A tyrosine in the loop near the C-terminus of bacterial small ribosomal subunit protein bS18 was the landmark of this site, which also took in neighbouring helices. The binder was an antibody Fv. All structures and outcomes here were computed predictions, and none was checked by experiment.

Target sequence: MANYYRKRVSPIKPGDPIDYKDVELLKKYITERGKIMPRRITGLTSKQQRDLTKSIKRARLVALLPYVNKES

Starting design: VH: EVQLVQSGAEVKKPGASVKVSCKASGYTFTDYSMHWVRQAPGQGLEWIGGIDPGEGITYYRRKFQGRVTMTADTSTSTVYMELSSLRSEDTAVYYCARILPEDDGTYQPFAYWGQGTLVTVSS VL: DVQVTQSPSSLSASVGDRVTITCRSSQSLLDIFGRNKLSWYLHKPGKAPQLLIYDASNRASGVPDRFSGSGSGTDFTLTISSLQPEDFATYYCLQSASGTYTFGQGTKVEIK

Here is the predicted structure of the unmutated complex.
Amino acid sequence: MANYYRKRVSPIKPGDPIDYKDVELLKKYITERGKIMPRRITGLTSKQQRDLTKSIKRARLVALLPYVNKES
Amino acid sequence: EVQLVQSGAEVKKPGASVKVSCKASGYTFTDYSMHWVRQAPGQGLEWIGGIDPGEGITYYRRKFQGRVTMTADTSTSTVYMELSSLRSEDTAVYYCARILPEDDGTYQPFAYWGQGTLVTVSS
Amino acid sequence: DVQVTQSPSSLSASVGDRVTITCRSSQSLLDIFGRNKLSWYLHKPGKAPQLLIYDASNRASGVPDRFSGSGSGTDFTLTISSLQPEDFATYYCLQSASGTYTFGQGTKVEIK
Repeated sequence: MANYYRKRVSPIKPGDPIDYKDVELLKKYITERGKIMPRRITGLTSKQQRDLTKSIKRARLVALLPYVNKES
Repeated sequence: EVQLVQSGAEVKKPGASVKVSCKASGYTFTDYSMHWVRQAPGQGLEWIGGIDPGEGITYYRRKFQGRVTMTADTSTSTVYMELSSLRSEDTAVYYCARILPEDDGTYQPFAYWGQGTLVTVSS
Repeated sequence: DVQVTQSPSSLSASVGDRVTITCRSSQSLLDIFGRNKLSWYLHKPGKAPQLLIYDASNRASGVPDRFSGSGSGTDFTLTISSLQPEDFATYYCLQSASGTYTFGQGTKVEIK
């Protein structure tokens, strides 16, 4: 159930903004390691996925969400 | 090793613009945000804003909105901060700084710093 | 904007003294992940700032054991257990919990 189950993510309606300050929403679309979930997992449109990615990266920039450590 | 090397000191007149560079090495440039922090003479540290160099996403502190522009050049691994409409109170040492994420989901804000660039605004 | 205020603004101390600096935030710095987003920096004239403590109590790599951080929510403390000659500097706290980064006004630690 946990490995491929999309039920944990909330739907985002077309045209609804994806607010970088809405940490509770954005948290649903990052993994436990902090990686942004790929579109096949999120089920979002291509536009929504791009908007989500930008909002998550802006939230990271201003310290609202964690980064993934890529220098291991 | 991570290194951040900034451009040299600048002297400007009020109303001019200045563009300070920060060349990064020792890591994958697009993986981490770069930030700018300044210190005016006799004052404390002040965060200006930051850039995600991979996406070009910026955030500027409200005080600097409309006067600051941050850009990144991935081919040279360099971030730029341009400050326009300079005033005497913009005289400061300007630092670039980078975050350091930890494996446990924490991170060190501004763990790596450039050497600083003195910008002097005088008439 | 979240405000952070340090106390004292300056102090005089001798080598070997225990030094305590406080940082008080206008809002809680506890994030939704359970972390207190308060850091401490050391800054000497002519040098870049140096990170000492992150997430209230975690020592950055290479930072000596005499530096420790504590506190939660709105009240935080940096302690230097035995002041060394190289520790005379200005210390800053930094909040990173609120969608901005805000430094305290600084605490200058001077030789007595």

Numbering is sequential along each chain, and residues without a heavy-chain or light-chain label, such as that tyrosine, Y67, belong to the target. Each mutant was made from and compared with the baseline, the best design up to that point.

The first mutant combined heavy-chain Y32N with light-chain G99Y/Y101R. Heavy-chain Y32 had hydrogen-bonded to the backbone of K70 and E71, and light-chain Y101 to that of L61. The mutant was predicted to bind less tightly than the baseline. It could not be placed reliably, perhaps because both tyrosines were gone.

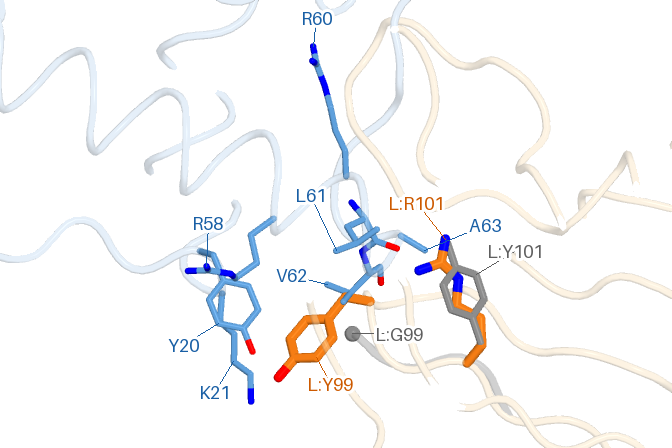
Light-chain G99Y/Y101R near L61, V62 and A63, with old side chains gray, new ones orange and target residues blue. Throughout, dashed lines are the polar contacts of just the one model drawn; only those that persist from model to model count as bonds in the text.

Heavy-chain I51L and light-chain G99R/Y101W replaced two marginal contacts and the same light-chain tyrosine, which also rested on V62 and A63. When these were introduced, predicted binding declined sharply. No dependable pose emerged to show which mutation was responsible.

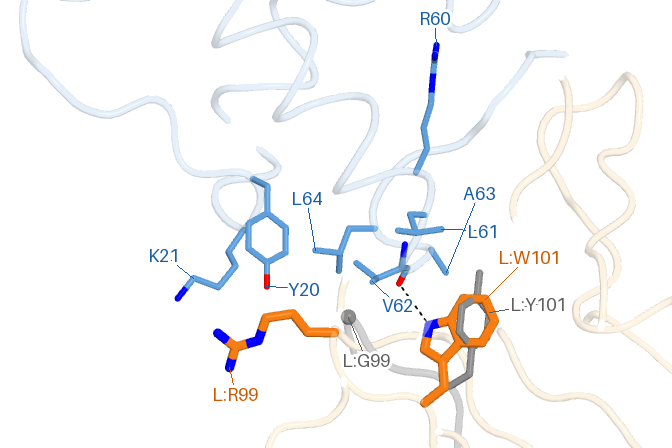
Light-chain G99R/Y101W beside target residues L61 to L64.

Heavy-chain H35Y/L100D came with light-chain S96Y. The histidine had lain against L61, while the leucine grazed E71 and the serine A63. Modelled engagement of the target intensified, and this mutant became the baseline. Heavy-chain Y35 added a hydrogen bond to the L61 backbone, light-chain Y96 packed against A63, and light-chain I32 reached K27. The larger rings may have filled spare room.

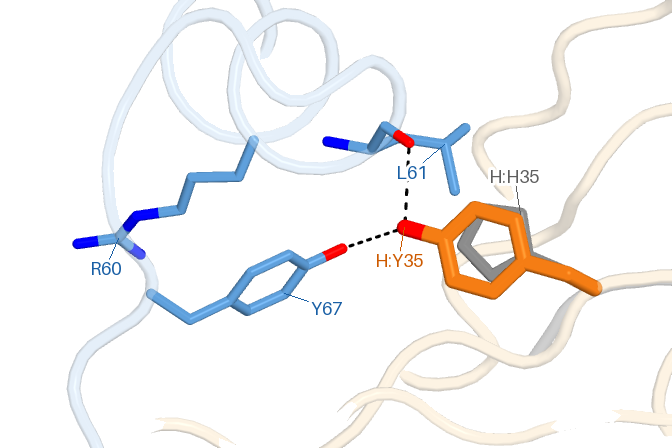
Heavy-chain H35Y with R60, L61 and Y67.

Heavy-chain D103Q was paired with light-chain F33Q/A97I. Only the phenylalanine had made substantial contact, covering K27, L65 and P66. Following these mutations, the computed complex was far less stable. Its geometry was uncertain, but a polar amide plausibly suited that largely nonpolar patch poorly.

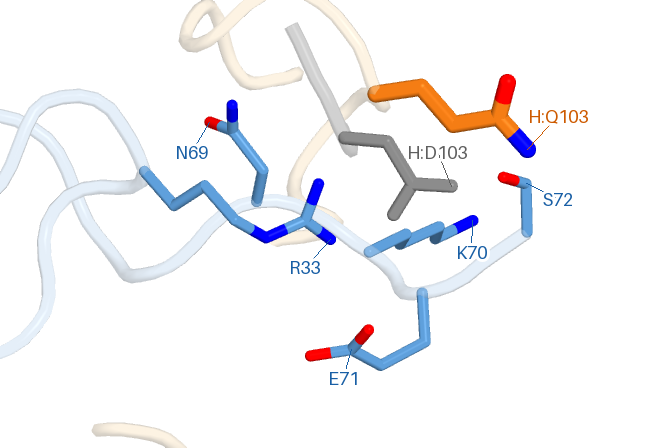
Heavy-chain D103Q near R33 and N69.

Heavy-chain Y35T/G105R and light-chain Y101L exchanged both tyrosines bonded to the L61 backbone, plus a glycine skimming P66. With these changes, recognition was expected to deteriorate severely. No trustworthy pose resulted; probably neither threonine nor leucine could reproduce the tyrosines' long-reaching hydrogen bonds.

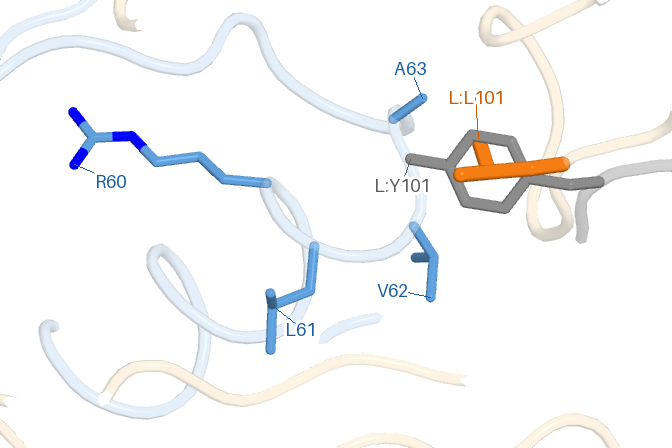
Light-chain Y101L beside L61, V62 and A63.

Heavy-chain P101Q/D103P/T106I accompanied light-chain Y101W. The original proline had lain along Y67, V68 and N69, and the tyrosine had bonded to the L61 backbone. This binder outperformed the baseline in prediction and replaced it. Light-chain W101 bonded to the V62 backbone instead, still covering V62 and A63. Heavy-chain Q101 met Y67 and heavy-chain P103 met N69, while heavy-chain D52 and Y59 gained hydrogen bonds to Y67 and Y20, respectively. The credit could not be divided, but tryptophan was evidently acceptable in this company.

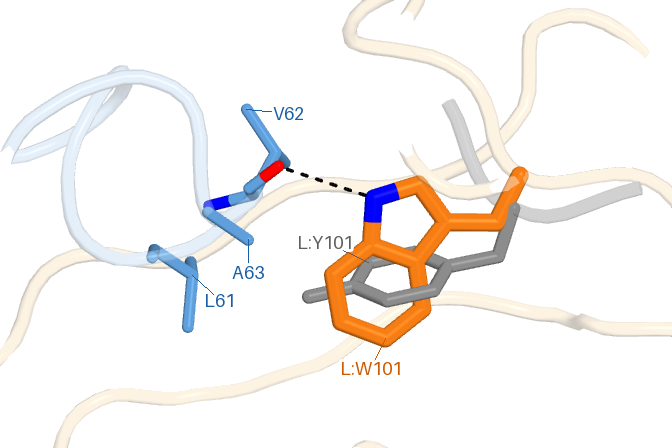
Light-chain Y101W with L61, V62 and A63.

Heavy-chain Q101E/P103D and light-chain K37R altered residues that contacted Y67, N69 and the A63 backbone, respectively. The mutant was expected to bind less tightly than the baseline. All three contacts faded or vanished, although heavy-chain W47 reached V62. The new carboxylates may have preferred water to the target loop.

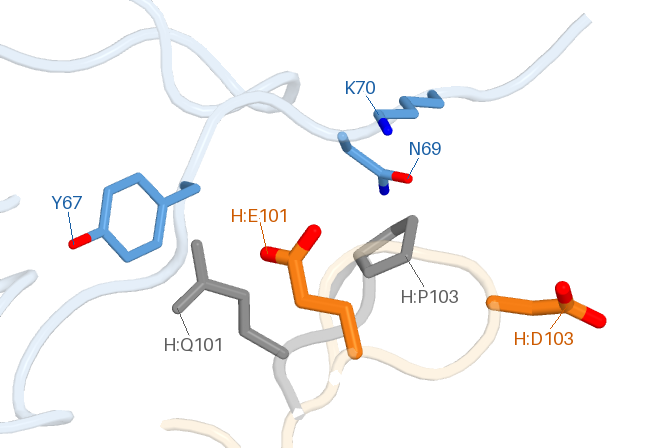
Heavy-chain Q101E/P103D near Y67, N69 and K70.

Heavy-chain I99S/Y107P was combined with light-chain F33W/W101R. Heavy-chain Y107 had touched A63, L65 and Y67 and bonded to the L65 backbone; the light-chain rings had covered K27, L65, V62 and A63. Once these mutations were introduced, computed binding fell steeply. The proline made no lasting contact, light-chain W33 shifted to P66, and light-chain R101 bonded to the L61 backbone without the former packing. Lost aromatic coverage was a likely cause.

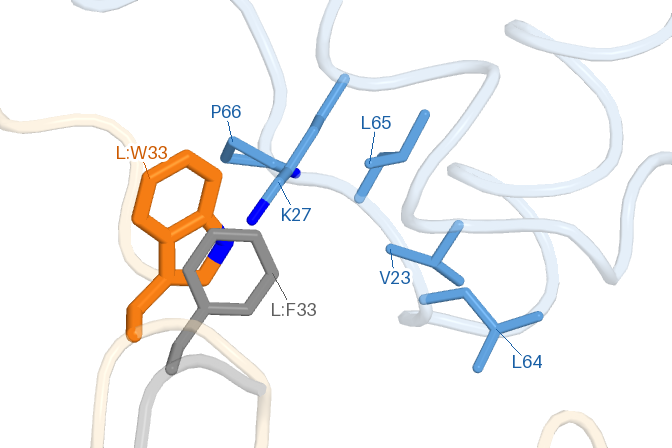
Light-chain F33W among K27, L65 and P66.

Heavy-chain D31E/Y35H/Y107S changed an aspartate with no steady partner and the tyrosines bonded to the L61 and L65 backbones. Predicted engagement waned. The histidine preserved the L61 contacts, but the serine only brushed A63 and Y67. Although heavy-chain P103 gained a backbone bond to K70, heavy-chain D52 lost its bond to Y67 and heavy-chain D104 approached E71, where like charges may have repelled.

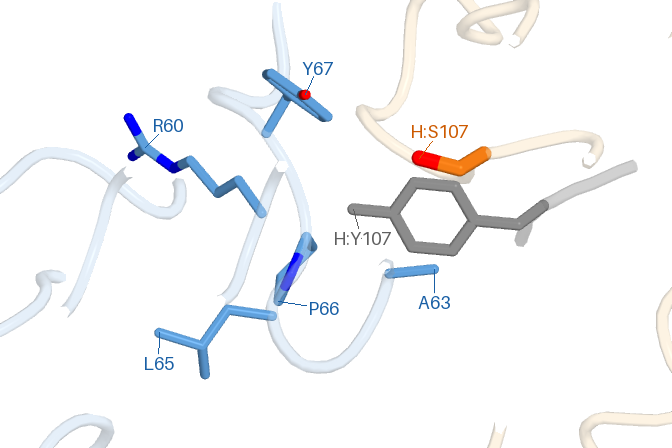
Heavy-chain Y107S near A63, L65 and Y67.

Heavy-chain Y107P and light-chain Y96I/W101Y replaced the tyrosine spanning A63, L65 and Y67, another that now only grazed the target, and the tryptophan on V62. The modelled complex was much less stable afterwards. Both new light-chain residues packed against A63, but the proline hardly reached the target, and light-chain contacts with E24 and K27 disappeared. Proline's rigid backbone may have distorted the heavy-chain CDR3 loop.

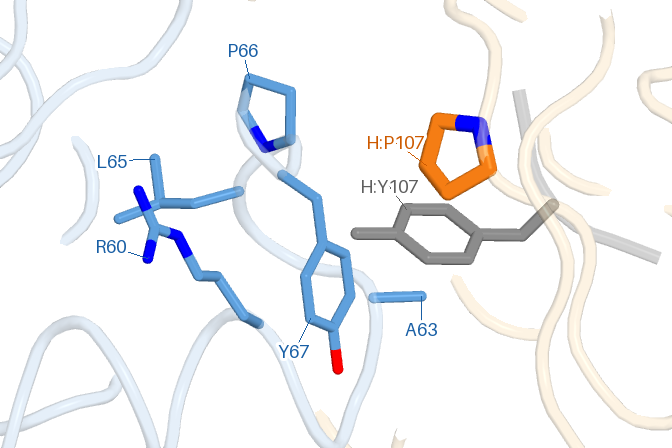
Heavy-chain Y107P near L65, P66 and Y67.

Heavy-chain Y35H/Y107S/Q108H again removed the tyrosines bonded to L61 and L65, this time along with a glutamine lacking steady contact. Recognition was predicted to improve, making this the baseline. Heavy-chain H108 stayed off the target, but heavy-chain P103 and G105 formed backbone-to-backbone hydrogen bonds with K70 and Y67, and heavy-chain W47 met V62. This mutant differed from heavy-chain D31E/Y35H/Y107S only at positions 31 and 108 of that chain, so the latter may have helped indirectly by reshaping the loop.

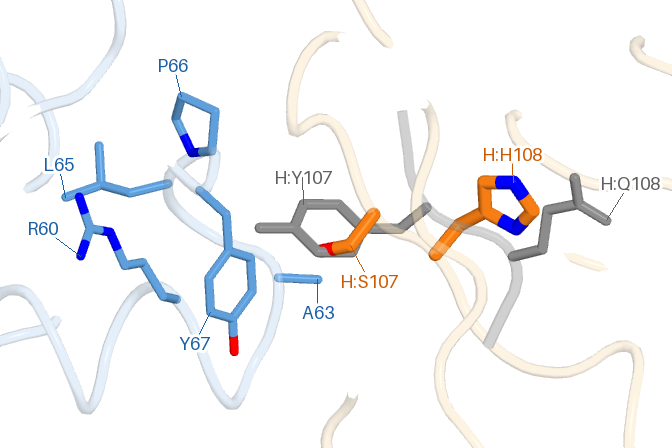
Heavy-chain Y107S/Q108H with R60, A63 and Y67.

Heavy-chain Y59R went in with light-chain I32T/Y96W/S98N. Heavy-chain Y59 had bonded to Y20 and nestled against Y20, R58 and V62, while light-chain I32 covered V23, E24 and K27. This binder greatly underperformed the baseline in the calculations and had no credible pose. Two packing sites were probably weakened together, and arginine beside R58 could have added repulsion.

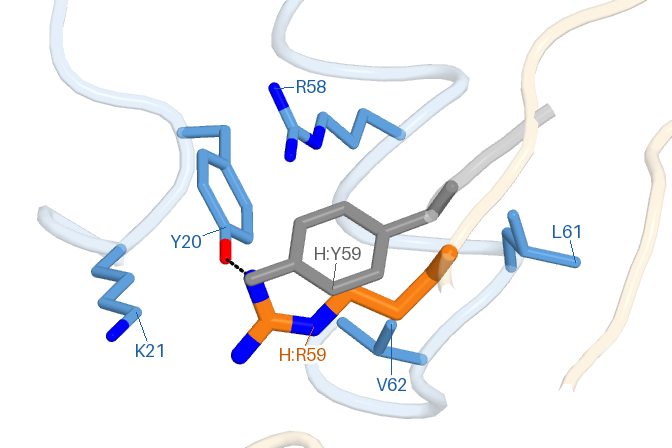
Heavy-chain Y59R among Y20, R58 and V62.

Light-chain I32W/Y96L/T100M changed that same isoleucine and two residues with only glancing contacts. The mutant was predicted to hold the target less tightly than the baseline. The tryptophan left V23 and E24 for K27, L65 and P66, light-chain F33 lost K27, and the backbone bonds to Y67 and K70 disappeared. The bulky ring may have nudged the target out of register.

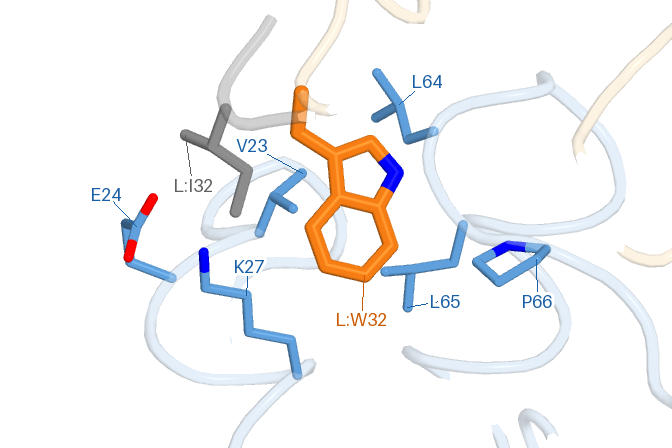
Light-chain I32W with V23, K27, L65 and P66.

Heavy-chain E55Q/D104Q/G105F altered a salt bridge to K57, a peripheral aspartate and the glycine paired with the Y67 backbone. On their introduction, modelled binding declined. The phenylalanine found packing against E32, R33, P66 and N69, but the salt bridge and both backbone-to-backbone bonds were lost. The added surface apparently did not repay those polar interactions.

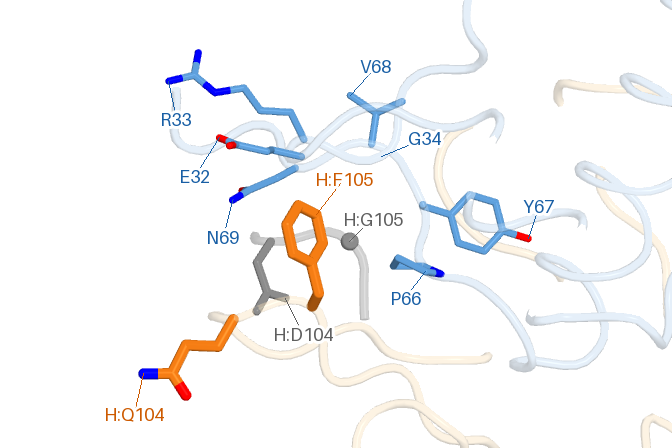
Heavy-chain D104Q/G105F near E32, R33, P66 and N69.

Heavy-chain D31E/D100L was joined by light-chain K37R. The first aspartate had grazed K70, the second had no steady contact, and the lysine had bonded to the A63 backbone. Computed engagement strengthened, and the mutant became the baseline. Heavy-chain E31 formed a salt bridge with K70, plausibly through its longer reach, while light-chain R37 kept the A63 bond. Heavy-chain S107 settled against Y67 and light-chain W101 against A63. Both the glutamate and the arginine had appeared in poorer mutants, so context seemed to matter.

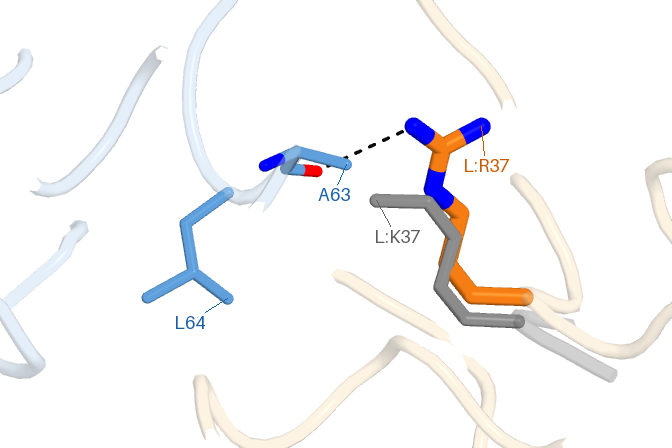
Light-chain K37R beside A63 and L64.

Heavy-chain S33T/D52S/G105H replaced two residues lightly touching L61 and Y67, and again the glycine paired with Y67. Following these mutations, the predicted complex was less stable. The threonine packed against L61 and Y67 and the histidine against N69, while the heavy-chain E55 salt bridge moved from K57 to R60. Both backbone pairings vanished, as with phenylalanine, suggesting that the loop could not hold its shape with a large side chain in the glycine's place.

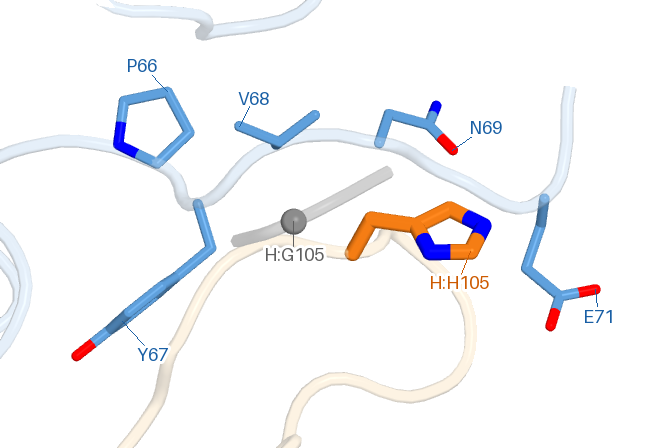
Heavy-chain G105H near Y67 and N69.

The best design overall was the baseline established by heavy-chain D31E/D100L with light-chain K37R. Relative to the start, it carried heavy-chain D31E/P101Q/D103P/T106I/Y107S/Q108H and light-chain K37R/S96Y/Y101W. It was predicted to bind far better, with a confidently modelled interface.

Final design: VH: EVQLVQSGAEVKKPGASVKVSCKASGYTFTEYSMHWVRQAPGQGLEWIGGIDPGEGITYYRRKFQGRVTMTADTSTSTVYMELSSLRSEDTAVYYCARILQEPDGISHPFAYWGQGTLVTVSS VL: DVQVTQSPSSLSASVGDRVTITCRSSQSLLDIFGRNRLSWYLHKPGKAPQLLIYDASNRASGVPDRFSGSGSGTDFTLTISSLQPEDFATYYCLQYASGTWTFGQGTKVEIK

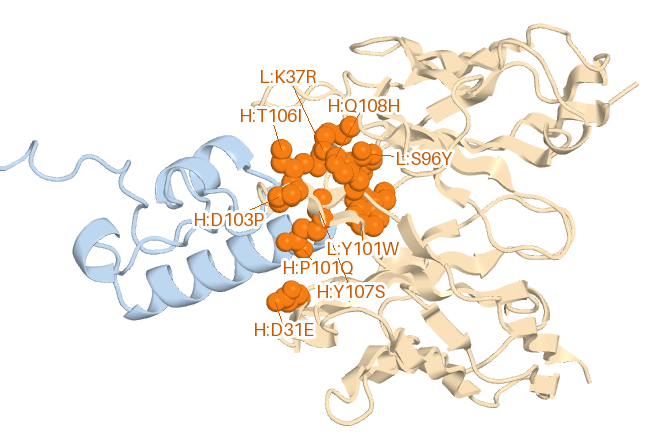
The whole final complex, with the target pale blue, the binder pale orange and side chains that differ from the start as orange spheres.

The predictions favored a binder that covered the nonpolar stretch from L61 to Y67 while hydrogen-bonding to its exposed backbone. That meant tryptophan or tyrosine at light-chain 101 over V62 and A63, histidine or tyrosine at heavy-chain 35 against L61, and lysine or arginine at light-chain 37 for the A63 backbone. On the flanks, heavy-chain Y59 met Y20, R58 and V62, and the hydrophobic light-chain I32 and F33 covered V23, K27 and L65. Along the target's tail, the preferred loop had heavy-chain Q101 against Y67 and heavy-chain P103 and G105 paired with the K70 and Y67 backbones. Glutamates at heavy-chain 31 and 55 matched the charges of K70 and K57.

The predictions disfavored bulk at heavy-chain 105, proline at heavy-chain 107, acids at heavy-chain 101 and 103 together, replacement of light-chain I32 or F33, and loss of the ring at heavy-chain 59 or light-chain 101. Because every mutant carried several mutations, each of these preferences remained an inference from combinations.